Target, a DUF4180 domain-containing protein from the Sinorhizobium/Ensifer group: MEQLIEIANTRILQCADEGTPLRAAGDANDFLGDAWAHTADMLAIPVARLGPDFLDLSTRVAGEVFQKFVNYRMKCAIVGDISVALEGSKALRDFVRETNKGNALWFVRDFDELRIKLAGAA
Starting binder, a nanobody numbered sequentially along its chain: QVQLQESGGGLVEAGGSLRLSCLGSGLISSFLAVGWFRQAPGKEREFVASITWKGGSTNYADSVKGRFTISRDNAKNTVYLQMSSLKPEDTAVYYCAGAGYGNDQVWGQGTQVTVSS

Here is the predicted structure of the unmutated complex.
């Protein structure tokens, strides 16, 4: 289920679709611990692993989780289709657009898009 | 800062068992994960096993799966590596390590395990 892959010299831990959902910053600890064990540079977390409030920015769940990843110098990609959430929230659309311009935290639809972003991350 | 100290190494015959302990000077629950690595003479240090603090998720290198078990005892502030069915290839210095805050790593000084044929 979980596997380590390399794209453009980035070691990525592909998290399983099933497992403890990422509901709060405390849940991020196991993701970070597993990344450490695999010597990963980036976590690829499927949308299926997100808790129900994760994409609701008013809950601050995503912000706290991502801040923890930043504090541990772990890059993160959320992989999957979030179009329904984007349609319902201008704040989320703005956040995704801005964070995707950086190099620490990305929202991508699939691994093909992740591959393109990693290859063109300059 | 929490320091880590390994113990339990020694000389053991092939097929035997040994339990390594990793004791923290402070709460090892402050680490995201605690794990064991090993380094044989002339080889790179390699991952052996890890356990996360919150969920108790464990990981094992393929070479030790089914033979080694990592566990923790929070009351004793200790992480254990139970090694069974030992082989001469398991001969190495075993290090306890913790994934600290800010992705800093803390390493113990190592304990020698020697498996004789």
């Amino acid at each position: 289920m979980e596997q380590l892959i390399e794209i453009a010299n980035t070691r990525i831990l592909q998290c399983a679709d099933e497992g403890t959902p990422l509901r709060a910053a405390g849940d991020a600890n196991d993701f970070l611990g597993d990344a450490w064990a695999h010597t990963a540079d980036m976590l690829a977390i499927p949308v299926a692993r997100l808790g129900p409030d994760f994409l609701d920015l008013s809950t601050r769940v995503a912000g706290e989780v991502f801040q923890k990843f930043v504090n541990y110098r772990m890059k993160c990609a959320i992989v999957g289709d979030i179009s329904v959430a984007l349609e319902g929230s201008k704040a989320l659309r703005d956040f995704v657009r801005e964070t995707n311009k950086g190099n620490a935290l990305w929202f991508v639809r699939d691994f093909d898009e992740l591959r393109i972003k990693l290859a063109g991350a300059a | 800062q929490v320091q880590l100290q390994e113990s339990g190494g020694g000389l053991v015959e092939a097929g035997g068992s040994l339990r390594l302990s990793c004791l923290g000077s402070g709460l090892i629950s402050s680490f995201l994960a605690v794990g064991w690595f090993r380094q044989a003479p002339g080889k790179e240090r390699e991952f052996v096993a890890s356990i996360t603090w919150k969920g108790g998720s464990t990981n094992y290198a393929d070479s030790v799966k089914g033979r080694f078990t990592i566990s923790r005892d929070n009351a004793k502030n200790t992480v254990y590596l139970q090694m069974s069915s030992l082989k001469p290839e398991d001969t190495a210095v075993y290090y306890c390590a913790g994934a600290g805050y800010g992705n800093d790593q803390v390493w113990g000084q190592g304990t020698q395990v020697t498996v004789s044929s």
The structures and the effects reported here were all computed, not measured: each effect rests on how a structure prediction model scored the interface.

The first candidate carried the edit T52V, in the binder's CDR2, and ranked better than the starting design, so it was carried forward. T52 had hydrogen-bonded to the target's D30 and packed against D30 and G33; V52 lay against the target's N29 instead. Hydrogen bonds from the binder's G55 backbone to D30 and from S57 to D34 disappeared, while the binder's S50 gained contact with the target's W36. On contacts alone the gain is hard to explain. Possibly a nonpolar side chain of similar size simply suited this spot better than a hydroxyl.

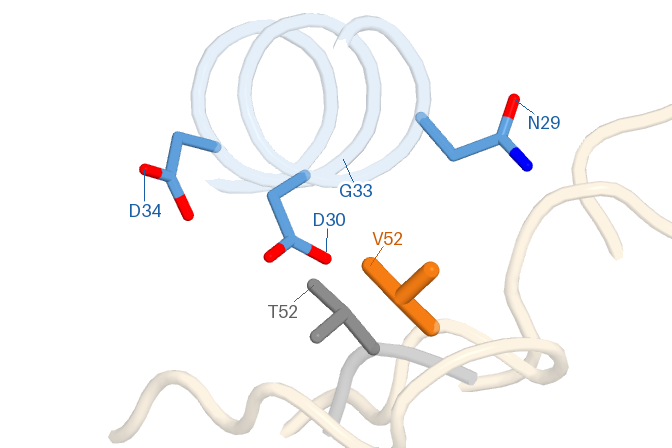
Close-up of T52V, with the old side chain in gray, the new one in orange and the target's N29, D30, G33 and D34 in blue. Each close-up shows one of several predicted models, with close polar atoms joined by dashes; the text goes by what most predictions agree on, which may be fewer bonds.

Next came A99Y, in CDR3. This edit was computed to be highly favorable and became part of the best design so far. A99 had reached only the target's W36, whereas Y99 packed against L32, W36 and Y72 of the target. Nearby, the binder's N103 now touched the target's R73, and Q105 hydrogen-bonded to W36. The likely reason is size and aromaticity: a large ring can cover a greasy, aromatic patch that a methyl group cannot.

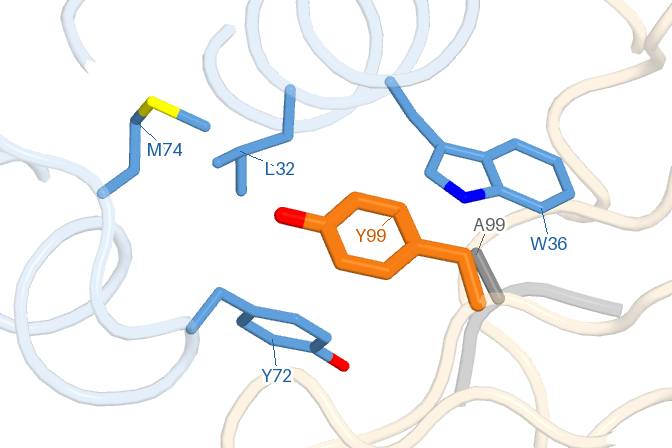
Close-up of A99Y, with the target's L32, W36, Y72 and M74.

L32A, in the binder's CDR1, ranked far worse than the best design so far and was dropped. The binder's L32 had packed against N29, L32 and Y72 of the target; A32 kept only Y72. The small alanine probably left much of a nonpolar contact unfilled.

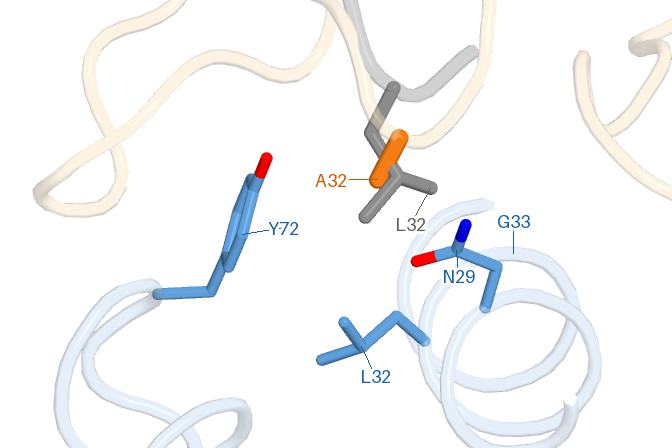
Close-up of L32A, with the target's N29, L32, G33 and Y72.

The edit G102Q, in CDR3, ranked about level with the best design so far, which stayed unchanged. G102 had used its backbone to hydrogen-bond with the backbone of the target's N71 and also to R73. Q102 kept the link to N71, and its side chain took over the hydrogen bond to R73. The binder's Y99 also hydrogen-bonded to the backbone of Y72. One polar contact seems to have stood in for another, with little net change.

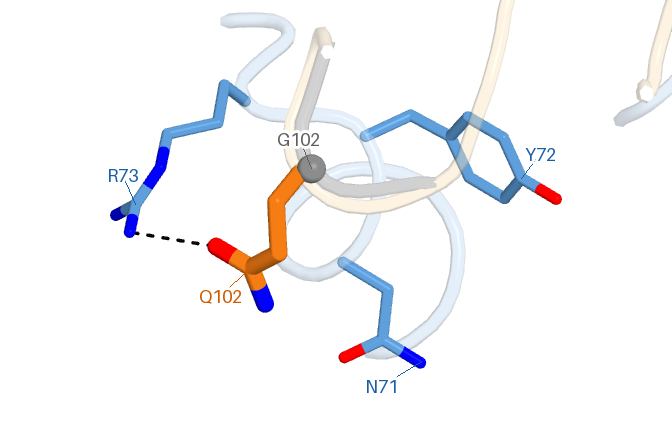
Close-up of G102Q, with the target's N71, Y72 and R73.

In CDR2, S50N was computed to be neither clearly favorable nor unfavorable, and it was not carried forward. S50 had rested against the target's W36. N50 did the same and added a hydrogen bond to the backbone of G33. Elsewhere, the binder's S57 picked up a hydrogen bond to the target's D30 while N59 lost its own to D34. The polar gains and losses may roughly have cancelled.

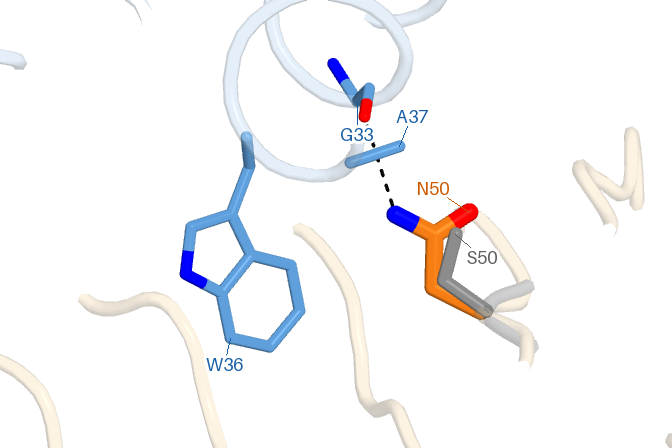
Close-up of S50N, with the target's G33, W36 and A37.

G98Q, in CDR3 beside Y99, ranked worse, so the best design so far was kept. G98 had made only slight contact with the target's W36, and Q98 did no more. The binder's Y101 lost its packing against Y72. A longer side chain that earns no contact of its own may be a burden here, though the contacts do not settle why.

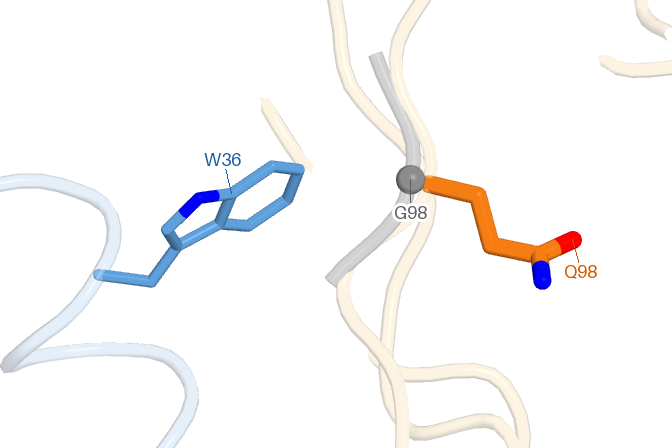
Close-up of G98Q, with the target's W36.

With S57T, in CDR2, the candidate ranked about the same as the best design so far and was set aside. S57 had only grazed the target's D30 by this stage; T57 hydrogen-bonded to it and packed against it. Why the added contact brought no predicted benefit is not clear from the structure.

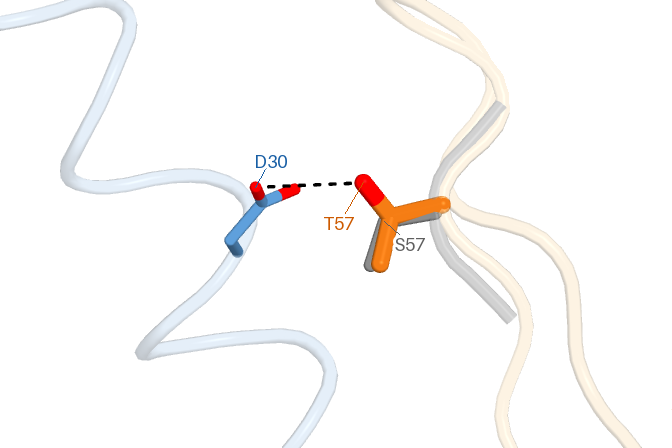
Close-up of S57T, with the target's D30.

Another edit at the CDR3 glycine, G98E, was computed to be unfavorable, and the best design so far stood. Like the glycine, E98 had only marginal contact with the target's W36. The binder's Y99 gained a hydrogen bond to the backbone of Y72, but Q105 lost its hydrogen bond to W36. Since G98Q had also ranked worse, the shared feature is added bulk rather than charge, which makes size the more plausible culprit.

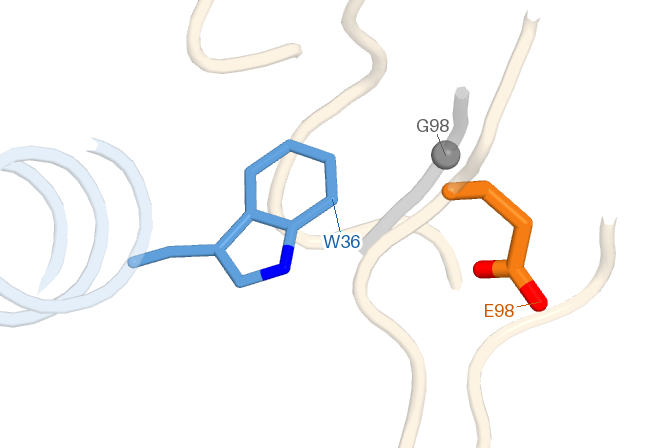
Close-up of G98E, with the target's W36.

Y101R, further along CDR3, ranked about equal to the best design so far and was not adopted. Y101 had packed against the target's N71 and Y72, while R101 held on to Y72 only. The binder's S57 gained a hydrogen bond to D30, and Y99 gained one to the backbone of Y72. These gains may have offset the lost packing, and an aromatic ring does not appear essential at this position.

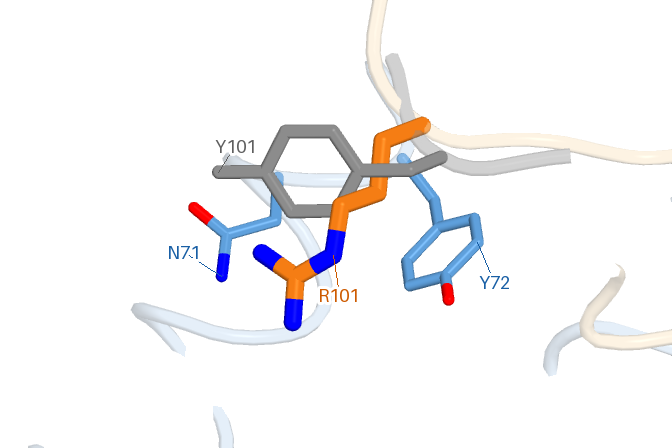
Close-up of Y101R, with the target's N71 and Y72.

Y99F tested the tyrosine in CDR3 by removing only its hydroxyl. The candidate ranked about the same, and Y99 was retained. Both rings packed against the target's L32, W36 and Y72. This suggests that the aromatic ring does most of the work and the hydroxyl adds little.

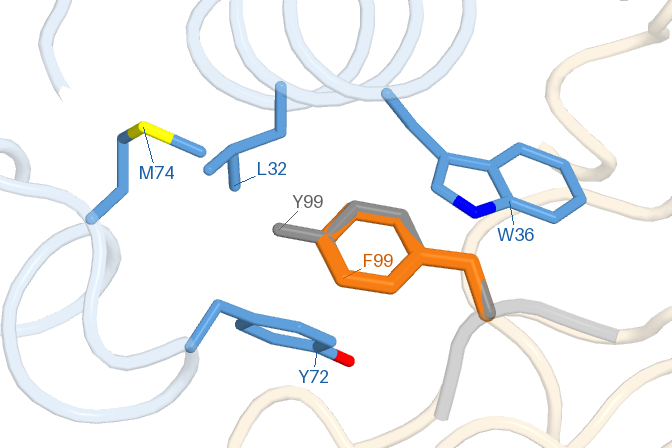
Close-up of Y99F, with the target's L32, W36, Y72 and M74.

At the same position, Y99K ranked lower than the best design so far and was rejected. Where Y99 had covered the target's L32, W36 and Y72, K99 touched only W36, and the binder's N103 lost its contact with R73. A charged, flexible chain is probably a poor substitute for a ring on this largely nonpolar surface.

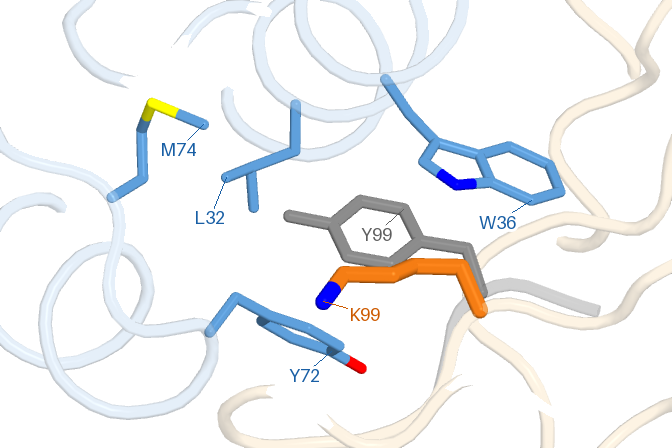
Close-up of Y99K, with the target's L32, W36, Y72 and M74.

G35R, at the end of the binder's CDR1, was computed to be highly unfavorable and was discarded. G35 had barely met the target's W36. With R35 the binder was placed differently on the target, the arginine forming salt bridges with D110, D112 and E113 and packing against E113 and I116. The positive charge may have favored that acidic stretch, at the expense of the original site.

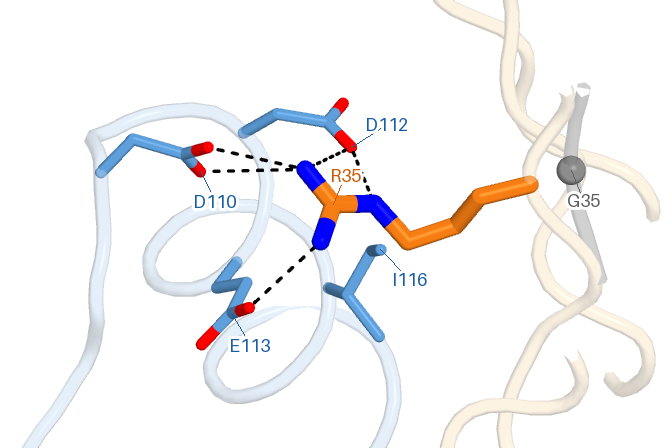
Close-up of G35R, with the old binder laid onto the new pose and the target's D110, D112, E113 and I116.

L32V returned to the leucine in CDR1. It ranked worse, and the leucine stayed. V32 still packed against the target's N29, L32 and Y72, and the binder's Y99 gained a hydrogen bond to the backbone of Y72, but Y101 lost its packing against Y72. Valine is shorter than leucine, so it may have filled the same space less completely.

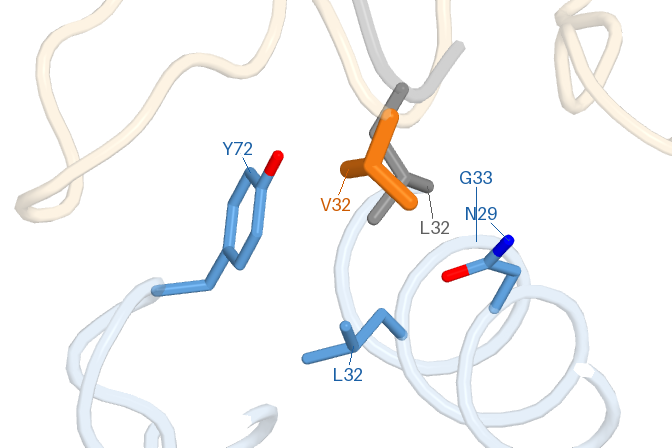
Close-up of L32V, with the target's N29, L32, G33 and Y72.

L32M placed a longer, more flexible nonpolar side chain at that position. It too was computed to be unfavorable, leaving the best design so far in place. M32 packed against the same target residues as the leucine, N29, L32 and Y72, so the contacts do not explain the drop. Leucine's particular size and shape may matter here, beyond its being nonpolar.

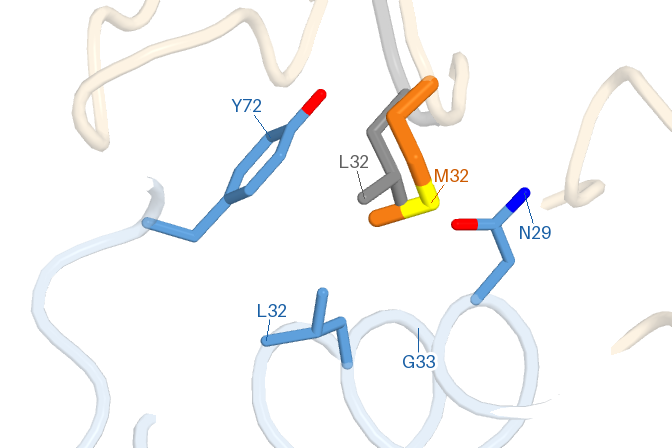
Close-up of L32M, with the target's N29, L32, G33 and Y72.

G98M brought a nonpolar side chain to the CDR3 glycine. The candidate ranked lower and was not kept. M98 made no more than the glycine's faint contact with the target's W36, and the binder's Y101 again lost its packing against Y72. Polar, charged and nonpolar replacements had now all ranked worse, which fits a position where any side chain is unwelcome.

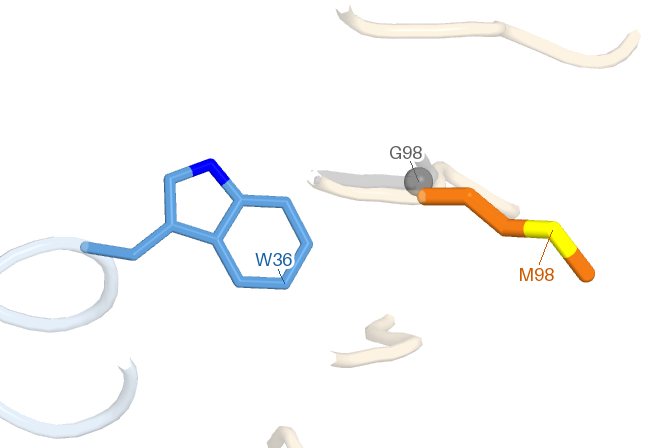
Close-up of G98M, with the target's W36.

Two edits came together in G55S/Y101P, one in CDR2 and the other in CDR3. The pair ranked better and became the best design so far. G55 had lacked a steady contact with the target, while S55 hydrogen-bonded to D30, as did the binder's S57. Y101 had packed against N71 and Y72, and P101 kept only Y72. The small polar serine plausibly suits the acidic D30, but with no candidate separating the edits, the credit cannot be assigned to either.

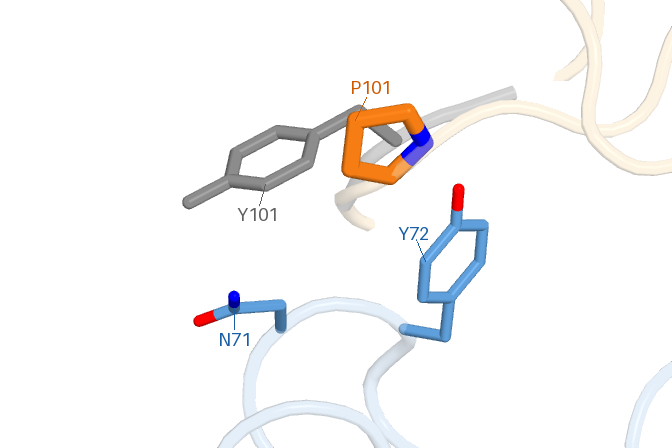
Close-up of Y101P, with the target's N71 and Y72.

K54N, in CDR2, ranked about the same as this new design and was not carried forward. K54 had only brushed the target's N29. N54 packed against that residue and hydrogen-bonded to the backbone of G26. The extra contacts at this edge of the interface brought no clear predicted gain, for reasons the structure does not show.

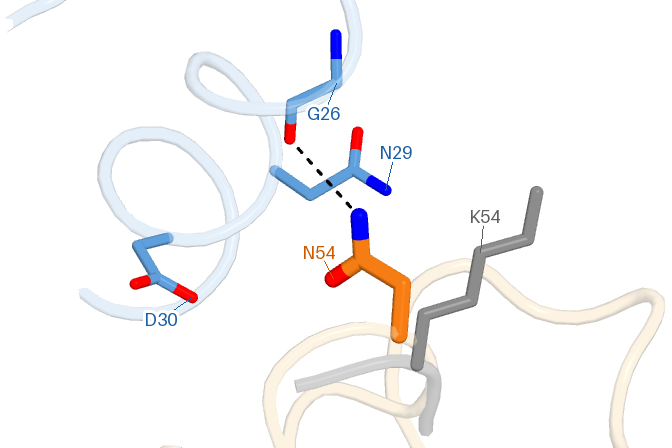
Close-up of K54N, with the target's G26, N29 and D30.

S55E/G100V again paired an edit in CDR2 with one in CDR3. It ranked worse, so S55 and G100 remained. S55 had hydrogen-bonded to the target's D30; E55 hydrogen-bonded to N29 and packed against N29 and D30, which set two negative charges close together. G100 and V100 alike had only slight contact with Y72. Repulsion between E55 and D30 is a likely contributor, but the valine's share is unknown.

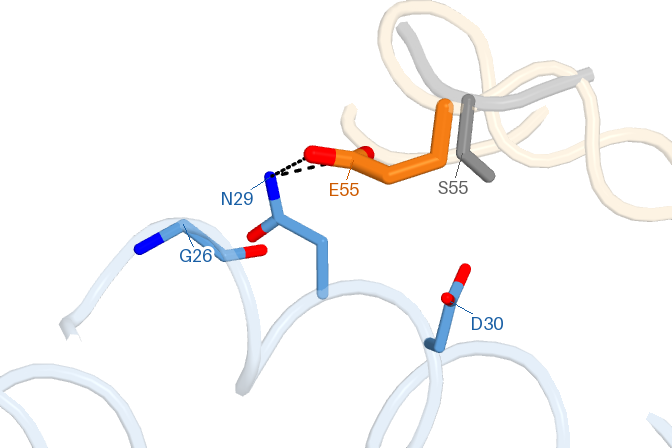
Close-up of S55E, with the target's G26, N29 and D30.

The best design overall was therefore the starting nanobody with T52V, A99Y, G55S and Y101P, and it ranked far better than the start: QVQLQESGGGLVEAGGSLRLSCLGSGLISSFLAVGWFRQAPGKEREFVASIVWKSGSTNYADSVKGRFTISRDNAKNTVYLQMSSLKPEDTAVYYCAGYGPGNDQVWGQGTQVTVSS

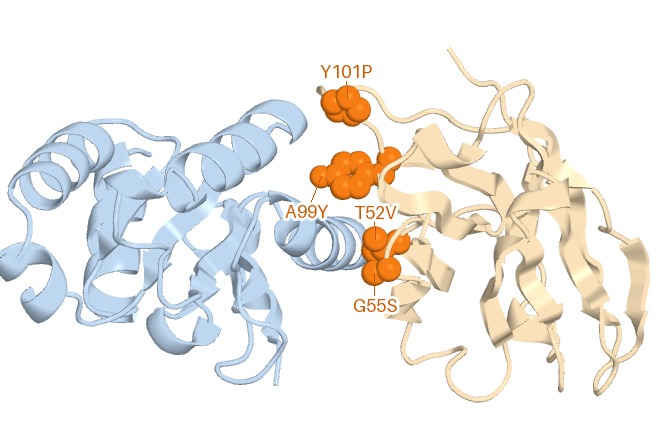
The whole final complex, with the target in pale blue, the binder in pale orange and the side chains that differ from the start as orange spheres.

For this target, the predictions favor a binder centered on the patch formed by the target's L32, W36 and Y72. Position 99 of the binder should carry an aromatic ring: tyrosine and phenylalanine ranked alike, while alanine and lysine ranked lower. Position 32 favors leucine itself, since alanine, valine and methionine all fell short. Position 98 is best left as glycine, and an arginine at position 35 should be avoided, as it went with a different placement on the target.

Around the target's D30, the predictions favor valine at position 52 over threonine. Serine at 55 looks suitable, though it was tested only alongside Y101P, and glutamate there is best avoided, with the caveat that it came with G100V. Position 101 seems tolerant: arginine matched tyrosine, and proline appeared in a better-ranked pair. Positions 50, 54, 57 and 102 accepted the polar edits tried without a clear change. The wider lesson is that an added hydrogen bond did not reliably improve a candidate's predicted rank, whereas filling the nonpolar patch with a well-fitting side chain mattered a great deal.